# Shaping a minibinder against a YceI-like protein

The target is a lipid/polyisoprenoid-binding YceI-like domain-containing protein from Salinivirgaceae. The site is built mostly from loops, with contributions from strand and helix, and mixes hydrophobic side chains with polar and charged ones.

Target sequence: MRTPFLTVFLFLFFSSLAQAQQIDAEKSKVIFEIGNFKINTVEGTFNGMHGKVKFNPDNMTNAVFDVCVDATTIDTDIKKRDEHLRGEDFFNASKYPEICIKVQSIEREGDQFIANGELTMTGETGDITINFTYEDQTLRGKFTVKRLDYGLGETTSTLTASNEVDITIICKLNFRN

Starting minibinder, 69 residues: QMSPAERRRRRRRRRRRIRRAKRQLRRFKKKAKAAGDKDLEAIYARYISLLESGDEEDEEANEILLFLN

Structure prediction before any mutation:
């Protein structure tokens, strides 16, 4: 008679503590670097990271990375440039407000992980491969995109803005308690 | 319609952007010269000349001002 009451209490307590990883949007961002008039490099950021992440480096069977950033948050530190980048020639952020990655598979490779997935931006979807690490509840991923494969800035020469863009994803996770 | 005062402010801002862009392009030109890249040195020299023309409708000049610095 005393055992059922204690057992129910223990199960409820144990079930409620352990499970949800959440994206910390304030500590998460995407950083990009793009060549600018060949010799120069422009760094920019996207914020507003949201979506679903599950990652356990010791058991990747149920891993999920389905994450977006807000295209309207683009910041290259030049206001007039950022307004142009949100416009129809680039991100067209009013029509395509999100830039999203959906990971399809993850493999371990030495001290790192390799994620294969899809990038969707400007209404275009392409395959990507991300090298990433997981440390201190932070996913750090790196990959390169060719912006013209997504129709991004087709009227802007590759001398002005390189076709290759280096991407760093910083996804800080918290546990919901 | 833009007022005469608003047009003067816009022209002043554009002149400041041109001065900054030319400063950066002169730095790039110096680096290209030091590296022996005469083609790139000539490109930066042409960009500086383009900005000095003052043509507000030149698409290449406006691209330089938009994406540089």
């Amino acid at each position: 008679m005393r055992t059922p009451f204690l057992t129910v209490f223990l199960f409820l307590f144990f079930s409620s503590l352990a499970q949800a990883q959440q994206i910390d949007a304030e500590k998460s961002k995407v950083i990009f670097e793009i060549g600018n008039f060949k010799i120069n490099t422009v760094e920019g950021t996207f914020n507003g990271m949201h979506g679903k992440v599950k990652f356990n480096p010791d058991n990747m069977t149920n891993a999920v990375f389905d994450v977006c950033v807000d295209a309207t948050t683009i910041d290259t530190d030049i206001k007039k440039r950022d307004e142009h980048l949100r416009g129809e020639d680039f991100f067209n952020a009013s029509k395509y407000p999100e830039i999203c990655i959906k990971v399809q598979s993850i493999e371990r490779e030495g001290d790192q992980f390799i994620a294969n997935g899809e990038l969707t931006m400007t209404g275009e979807t392409g395959d990507i491969t991300i090298n990433f690490t997981y440390e201190d509840q932070t996913l750090r991923g790196k990959f390169t995109v060719k912006r013209l494969d997504y129709g991004l800035g087709e009227t802007t020469s590759t001398l002005t803005a390189s076709n290759e863009v280096d991407i760093t994803i910083i996804c800080k996770l918290n546990f919901r308690n | 319609q833009m007022s005469p005062a608003e047009r003067r402010r816009r022209r002043r801002r554009r002149r400041r952007r041109i001065r900054r862009a030319k400063r950066q392009l002169r730095r790039f030109k110096k680096k290209a010269k030091a590296a022996g890249d005469k083609d790139l040195e000539a490109i930066y020299a042409r960009y500086i000349s383009l900005l000095e023309s003052g043509d507000e409708e030149d698409e290449e000049a406006n691209e330089i001002l938009l994406f540089l610095n």

All structures and binding effects here come from a computer model, and none has been measured. Each design is compared with the parent, meaning the best design up to that point.

## Helix 2 and the binder's N-terminus

Y44K replaces the binder's Tyr44, which hydrogen-bonds to the backbone of target Phe37 and rests against target Ile39. With this swap, predicted association deteriorates sharply, and the parent stays. The model finds no reliable placement for the binder, so there are no new contacts to read. A flexible, charged lysine is probably a poor substitute for a ring that both packs and positions a hydroxyl.

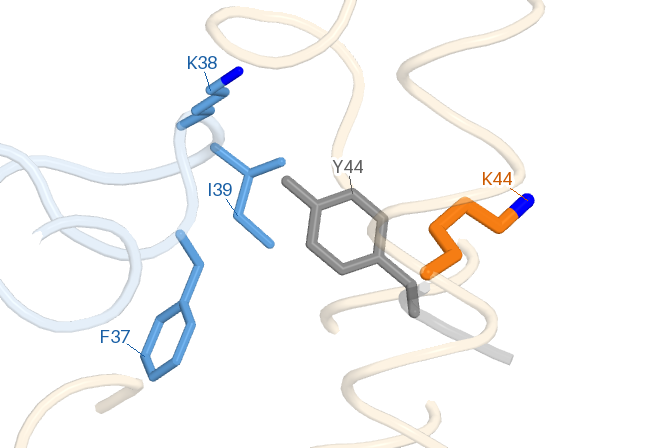
Y44K beside target Phe37, Lys38 and Ile39, with the old side chain gray, the new one orange and target residues blue. The close-ups each come from a single predicted structure, whose polar contacts are dashed; some don't hold up in repeat predictions, and the text doesn't count them.

I43G removes a helix 2 side chain that lies against target Leu159. For this variant, modelled binding strength grows, and it becomes the parent. Gly43 only grazes Leu159, but binder Tyr44 now reaches that leucine, and binder Tyr47 and Glu63 gain hydrogen bonds to target Thr160 and His84, respectively. Helix 1 gives up some packing, along with a close approach of its Arg17 to target Lys80. Glycine usually costs helix stability, so the likely compensation is room for the helix to settle against the target.

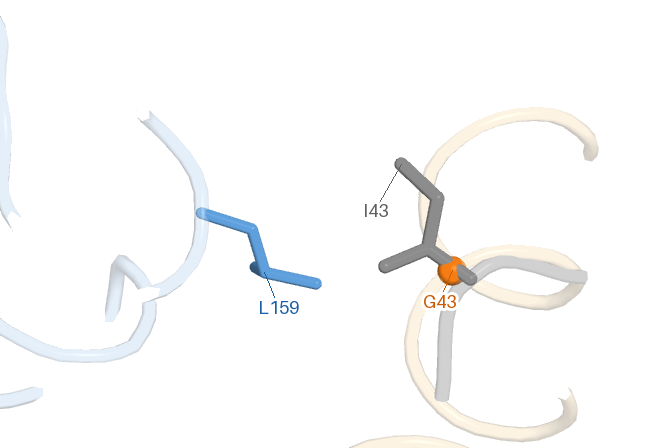
I43G near target Leu159, with the old binder laid onto the new pose.

M2L changes a residue at the binder's N-terminus that has no lasting contact with the target. Once it is made, the predicted interaction is about the same as in the parent, which is kept. Leu2 makes no lasting contact either, which fits the outcome.

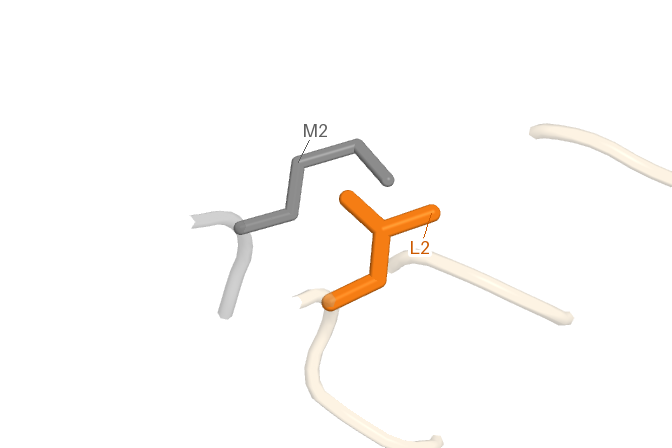
M2L, with no target residue close enough to draw.

## Helix 3 and the polar rim

E63H replaces a binder glutamate that hydrogen-bonds to target His84 and Thr156. It would seem to leave predicted affinity about where it was, and it is not carried forward. His63 keeps both hydrogen bonds and leans on His84, suggesting that these partners do not require a negative charge.

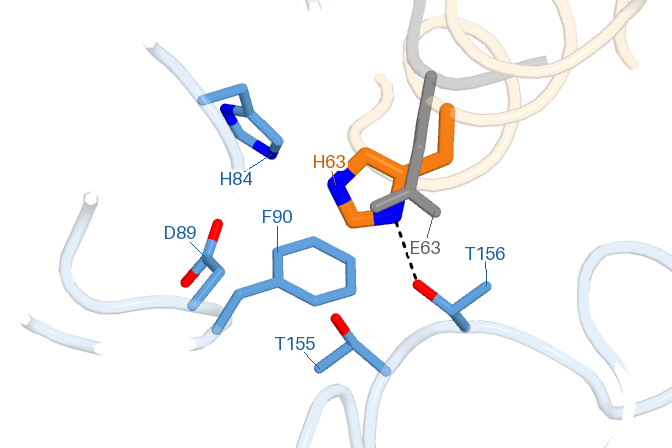
E63H among target His84, Asp89, Phe90, Thr155 and Thr156.

E59K reverses the charge of a helix 3 residue with no steady target partner. The prediction flags a possible affinity gain, and this design becomes the parent. Lys59 forms a salt bridge with target Asp89. Offering that acid an opposite charge is the simplest explanation.

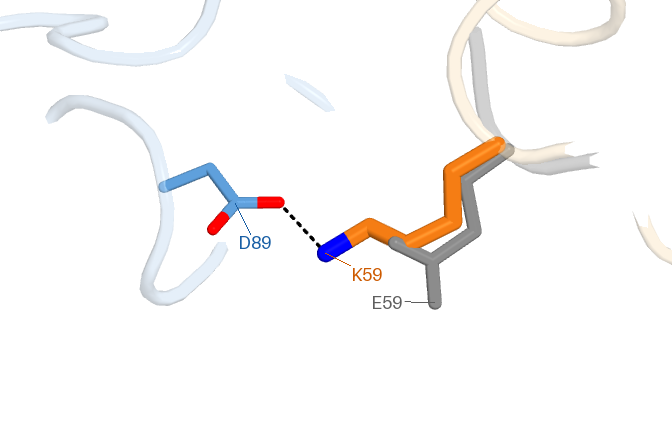
E59K beside target Asp89.

## Beside target Leu159 and Ile78

G43T puts a side chain back where the binder's glycine just brushes target Leu159. With G43T, computed association deteriorates greatly, so glycine stays. Thr43 packs against Leu159, while binder Tyr47 loses a hydrogen bond to target Thr160 and binder Phe67 comes off target Phe37. Threonine and isoleucine both branch next to the backbone, and both may prop the helix away from its better position. A new local contact can cost more useful ones elsewhere.

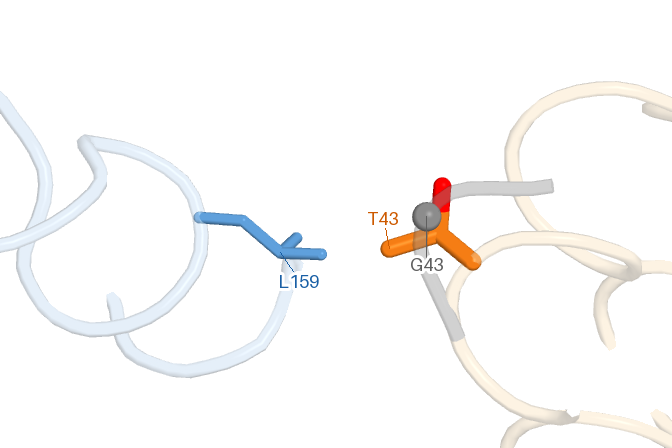
G43T beside target Leu159.

N69Y enlarges the binder's C-terminal residue, which only skims target Ile78. For this variant, predicted binding strength persists at about the parent's level, and Asn69 is retained. Tyr69 does settle against Ile78, but that extra packing apparently adds little.

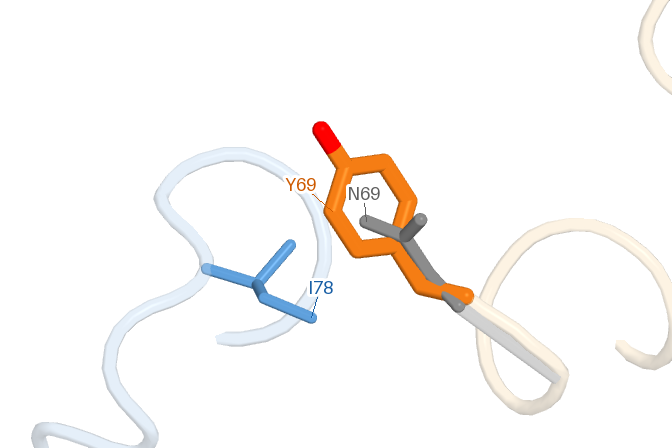
N69Y beside target Ile78.

## The cluster around target Phe37

F28E, L66R and F67Y come together. Binder Phe28 covers target Phe37 and Ile39, and binder Leu66 lies against target Lys80 and His84. Binder Phe67 nestles among target Phe37, Arg81, His84, Phe90, Thr160 and Ala161, with a backbone hydrogen bond to Asn36. Once these swaps are made, the modelled interaction is severely undermined, and the parent stands. No dependable pose emerges. Charge near Phe37, repulsion from Lys80 or a crowded tyrosine hydroxyl could each contribute, but this design cannot separate them.

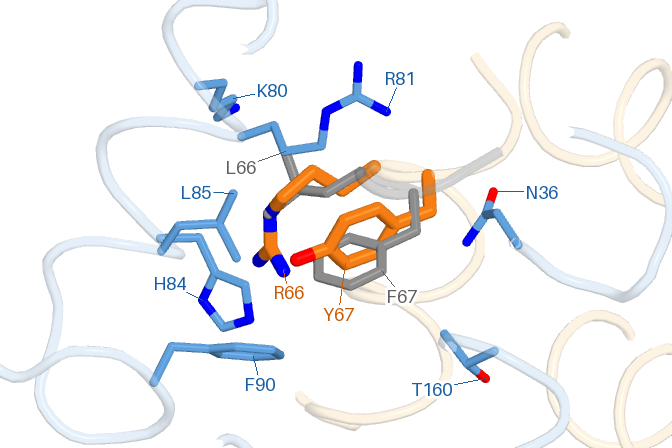
F67Y and L66R among target residues including Lys80, Arg81, His84 and Phe90.

F67E alone exchanges that same well-surrounded binder ring for an acid. It appears to leave predicted affinity far lower, and it is dropped. Glu67 still touches target Phe37 and gains a salt bridge with Arg81, but the packing with His84, Phe90, Thr160 and Ala161 is gone. An ion pair probably cannot repay the loss of a ring that fills this pocket.

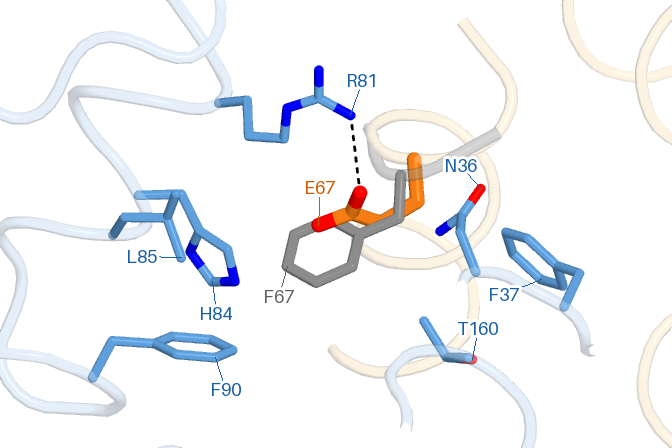
F67E among target residues including Phe37, Arg81, His84 and Phe90.

L40H, Y44F and L68H form the next design. Binder Leu40 touches target Lys38, and binder Leu68 touches target Phe37. Binder Tyr44 bonds to the Phe37 backbone and contacts target Leu159. The model flags a possible large affinity loss, so none of the swaps is kept. The new side chains retain the packing partners, and His40 adds Leu159, but Phe44 cannot make the hydrogen bond. Binder Phe67 also loses contact with target Phe37 and His84. The missing hydroxyl would fit the Y44K result, although the more polar histidines may be just as responsible.

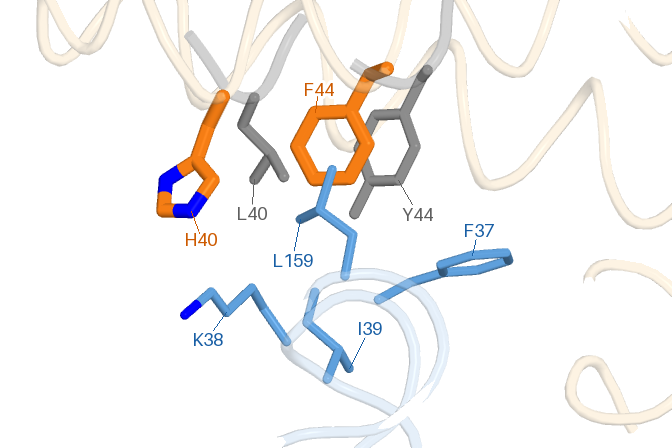
Y44F and L40H near target Phe37, Lys38, Ile39 and Leu159.

F28K replaces the helix 1 ring that covers target Phe37 and Ile39. With F28K, predicted association seems to hold, and the parent is unchanged. Lys28 keeps the Ile39 contact and hydrogen-bonds to the backbone of target Lys38, while binder Tyr44 picks up packing against Phe37. These contacts may offset the missing ring and some contacts lost by binder Phe67.

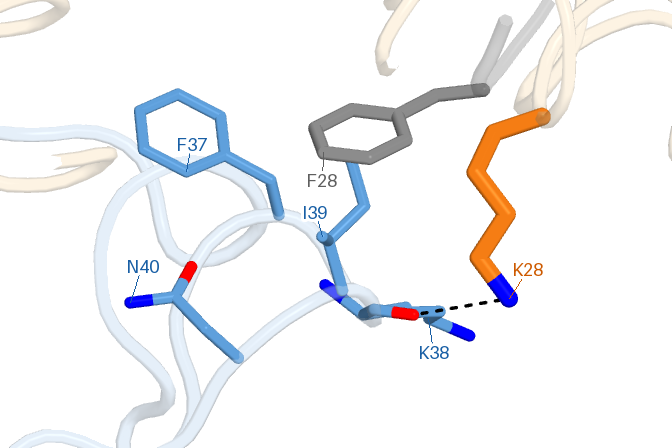
F28K near target Phe37, Lys38, Ile39 and Asn40.

## The binder's C-terminus and the surface around target His84

N69R again replaces the binder asparagine that skims target Ile78. For this variant, computed binding strength grows, giving a new parent. Arg69 lies against Ile78, while the backbone bond from binder Phe67 to target Asn36 drops out. Tyrosine also reaches Ile78 without benefit, so packing alone does not explain the gain. Attraction to nearby target Asp77 is plausible, though no salt bridge shows in this design.

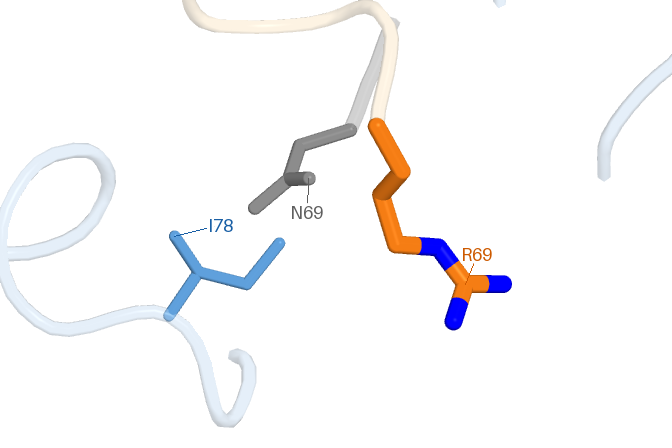
N69R beside target Ile78.

Y47F, E63S and L66D change two binder helices at once. Tyr47 contacts target Phe37 and Leu159 and hydrogen-bonds to Ser157 and Thr160. Binder Glu63 bonds to target His84 and Thr156, and binder Leu66 lies across target Lys80, Arg81 and His84. Once the swaps are made, the predicted interaction is strengthened, and all three carry forward.

Phe47 packs against the same residues without the hydrogen bonds, Ser63 keeps both of its predecessor's bonds, and Asp66 gains one to His84. Binder Leu25 and Lys59 add packing with target Phe37 and Asp89, respectively, although binder Arg17 again nears the like-charged target Lys80. Smaller side chains may permit a closer fit, but no single swap can take the credit.

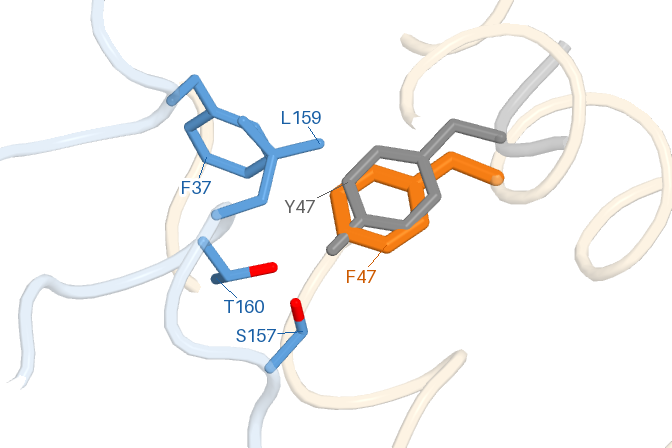
Y47F among target Phe37, Ser157, Leu159 and Thr160.

S63D puts an acid in place of the binder serine bonded to target His84 and Thr156. It would seem to leave expected affinity lower, so serine stays. Asp63 keeps both bonds, but binder Lys59 loses its packing against target Asp89 and Thr155. A carboxylate here may disturb that neighbor, or cost more to strip of water than serine does.

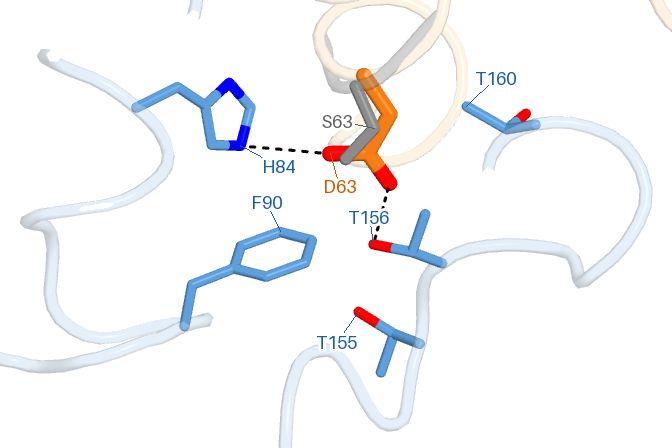
S63D among target His84, Phe90, Thr155, Thr156 and Thr160.

A35G, S63E and D66L combine a helix 1 change with two reversions. Binder Ala35 has no regular target contact, while Ser63 bonds to target His84 and Thr156, and binder Asp66 to that same histidine. The prediction flags a possible affinity loss, and the parent is kept. Gly35 stays clear of the target, and Glu63 and Leu66 recover their earlier contacts, but binder Leu25 and Phe28 come off target Phe37. This fits a benefit from the Ser63 and Asp66 pair, though glycine could also be loosening helix 1.

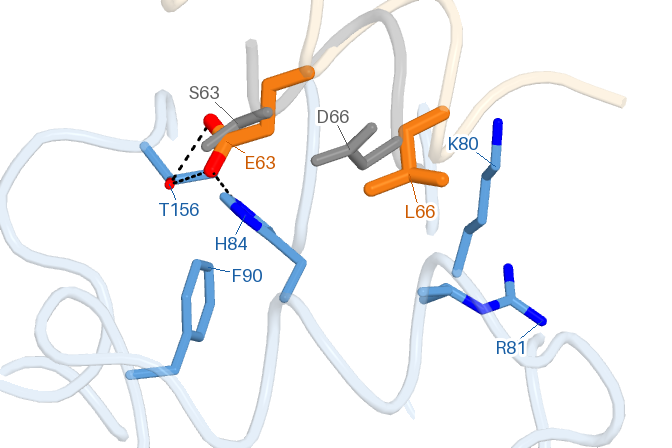
S63E and D66L near target Lys80, Arg81, His84, Phe90 and Thr156.

## The interface as a whole

The best design carries I43G, Y47F, E59K, E63S, L66D and N69R. It is predicted to bind far better than the start, with a confidently modelled interface in which binder Arg69 forms a salt bridge with target Asp77.

Final sequence: QMSPAERRRRRRRRRRRIRRAKRQLRRFKKKAKAAGDKDLEAGYARFISLLESGDEEDKEANSILDFLR

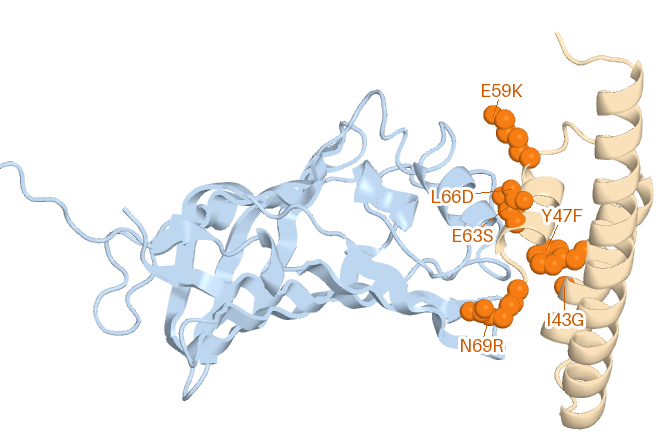
The final complex, with the target pale blue, the binder pale orange and side chains that differ from the start as orange spheres.

The predictions favor a hydrophobic center around target Phe37, supplied by binder Leu25, Phe28, Phe47, Ile64, Phe67 and Leu68, although position 28 tolerates lysine. The clearest anchors are Phe67, filling the pocket by target Arg81, His84 and Phe90, and Tyr44, bonding to the Phe37 backbone. Opposite target Leu159, glycine is the best residue tried at binder position 43.

Around that center, they favor positive charges at binder positions 59 and 69, near target Asp89 and Asp77. Short polar partners for target His84 also do well, with Ser63 and Asp66 supported as a set with Phe47. They disfavor charged replacements for the aromatic anchors, beta-branched side chains at position 43 and aspartate at position 63.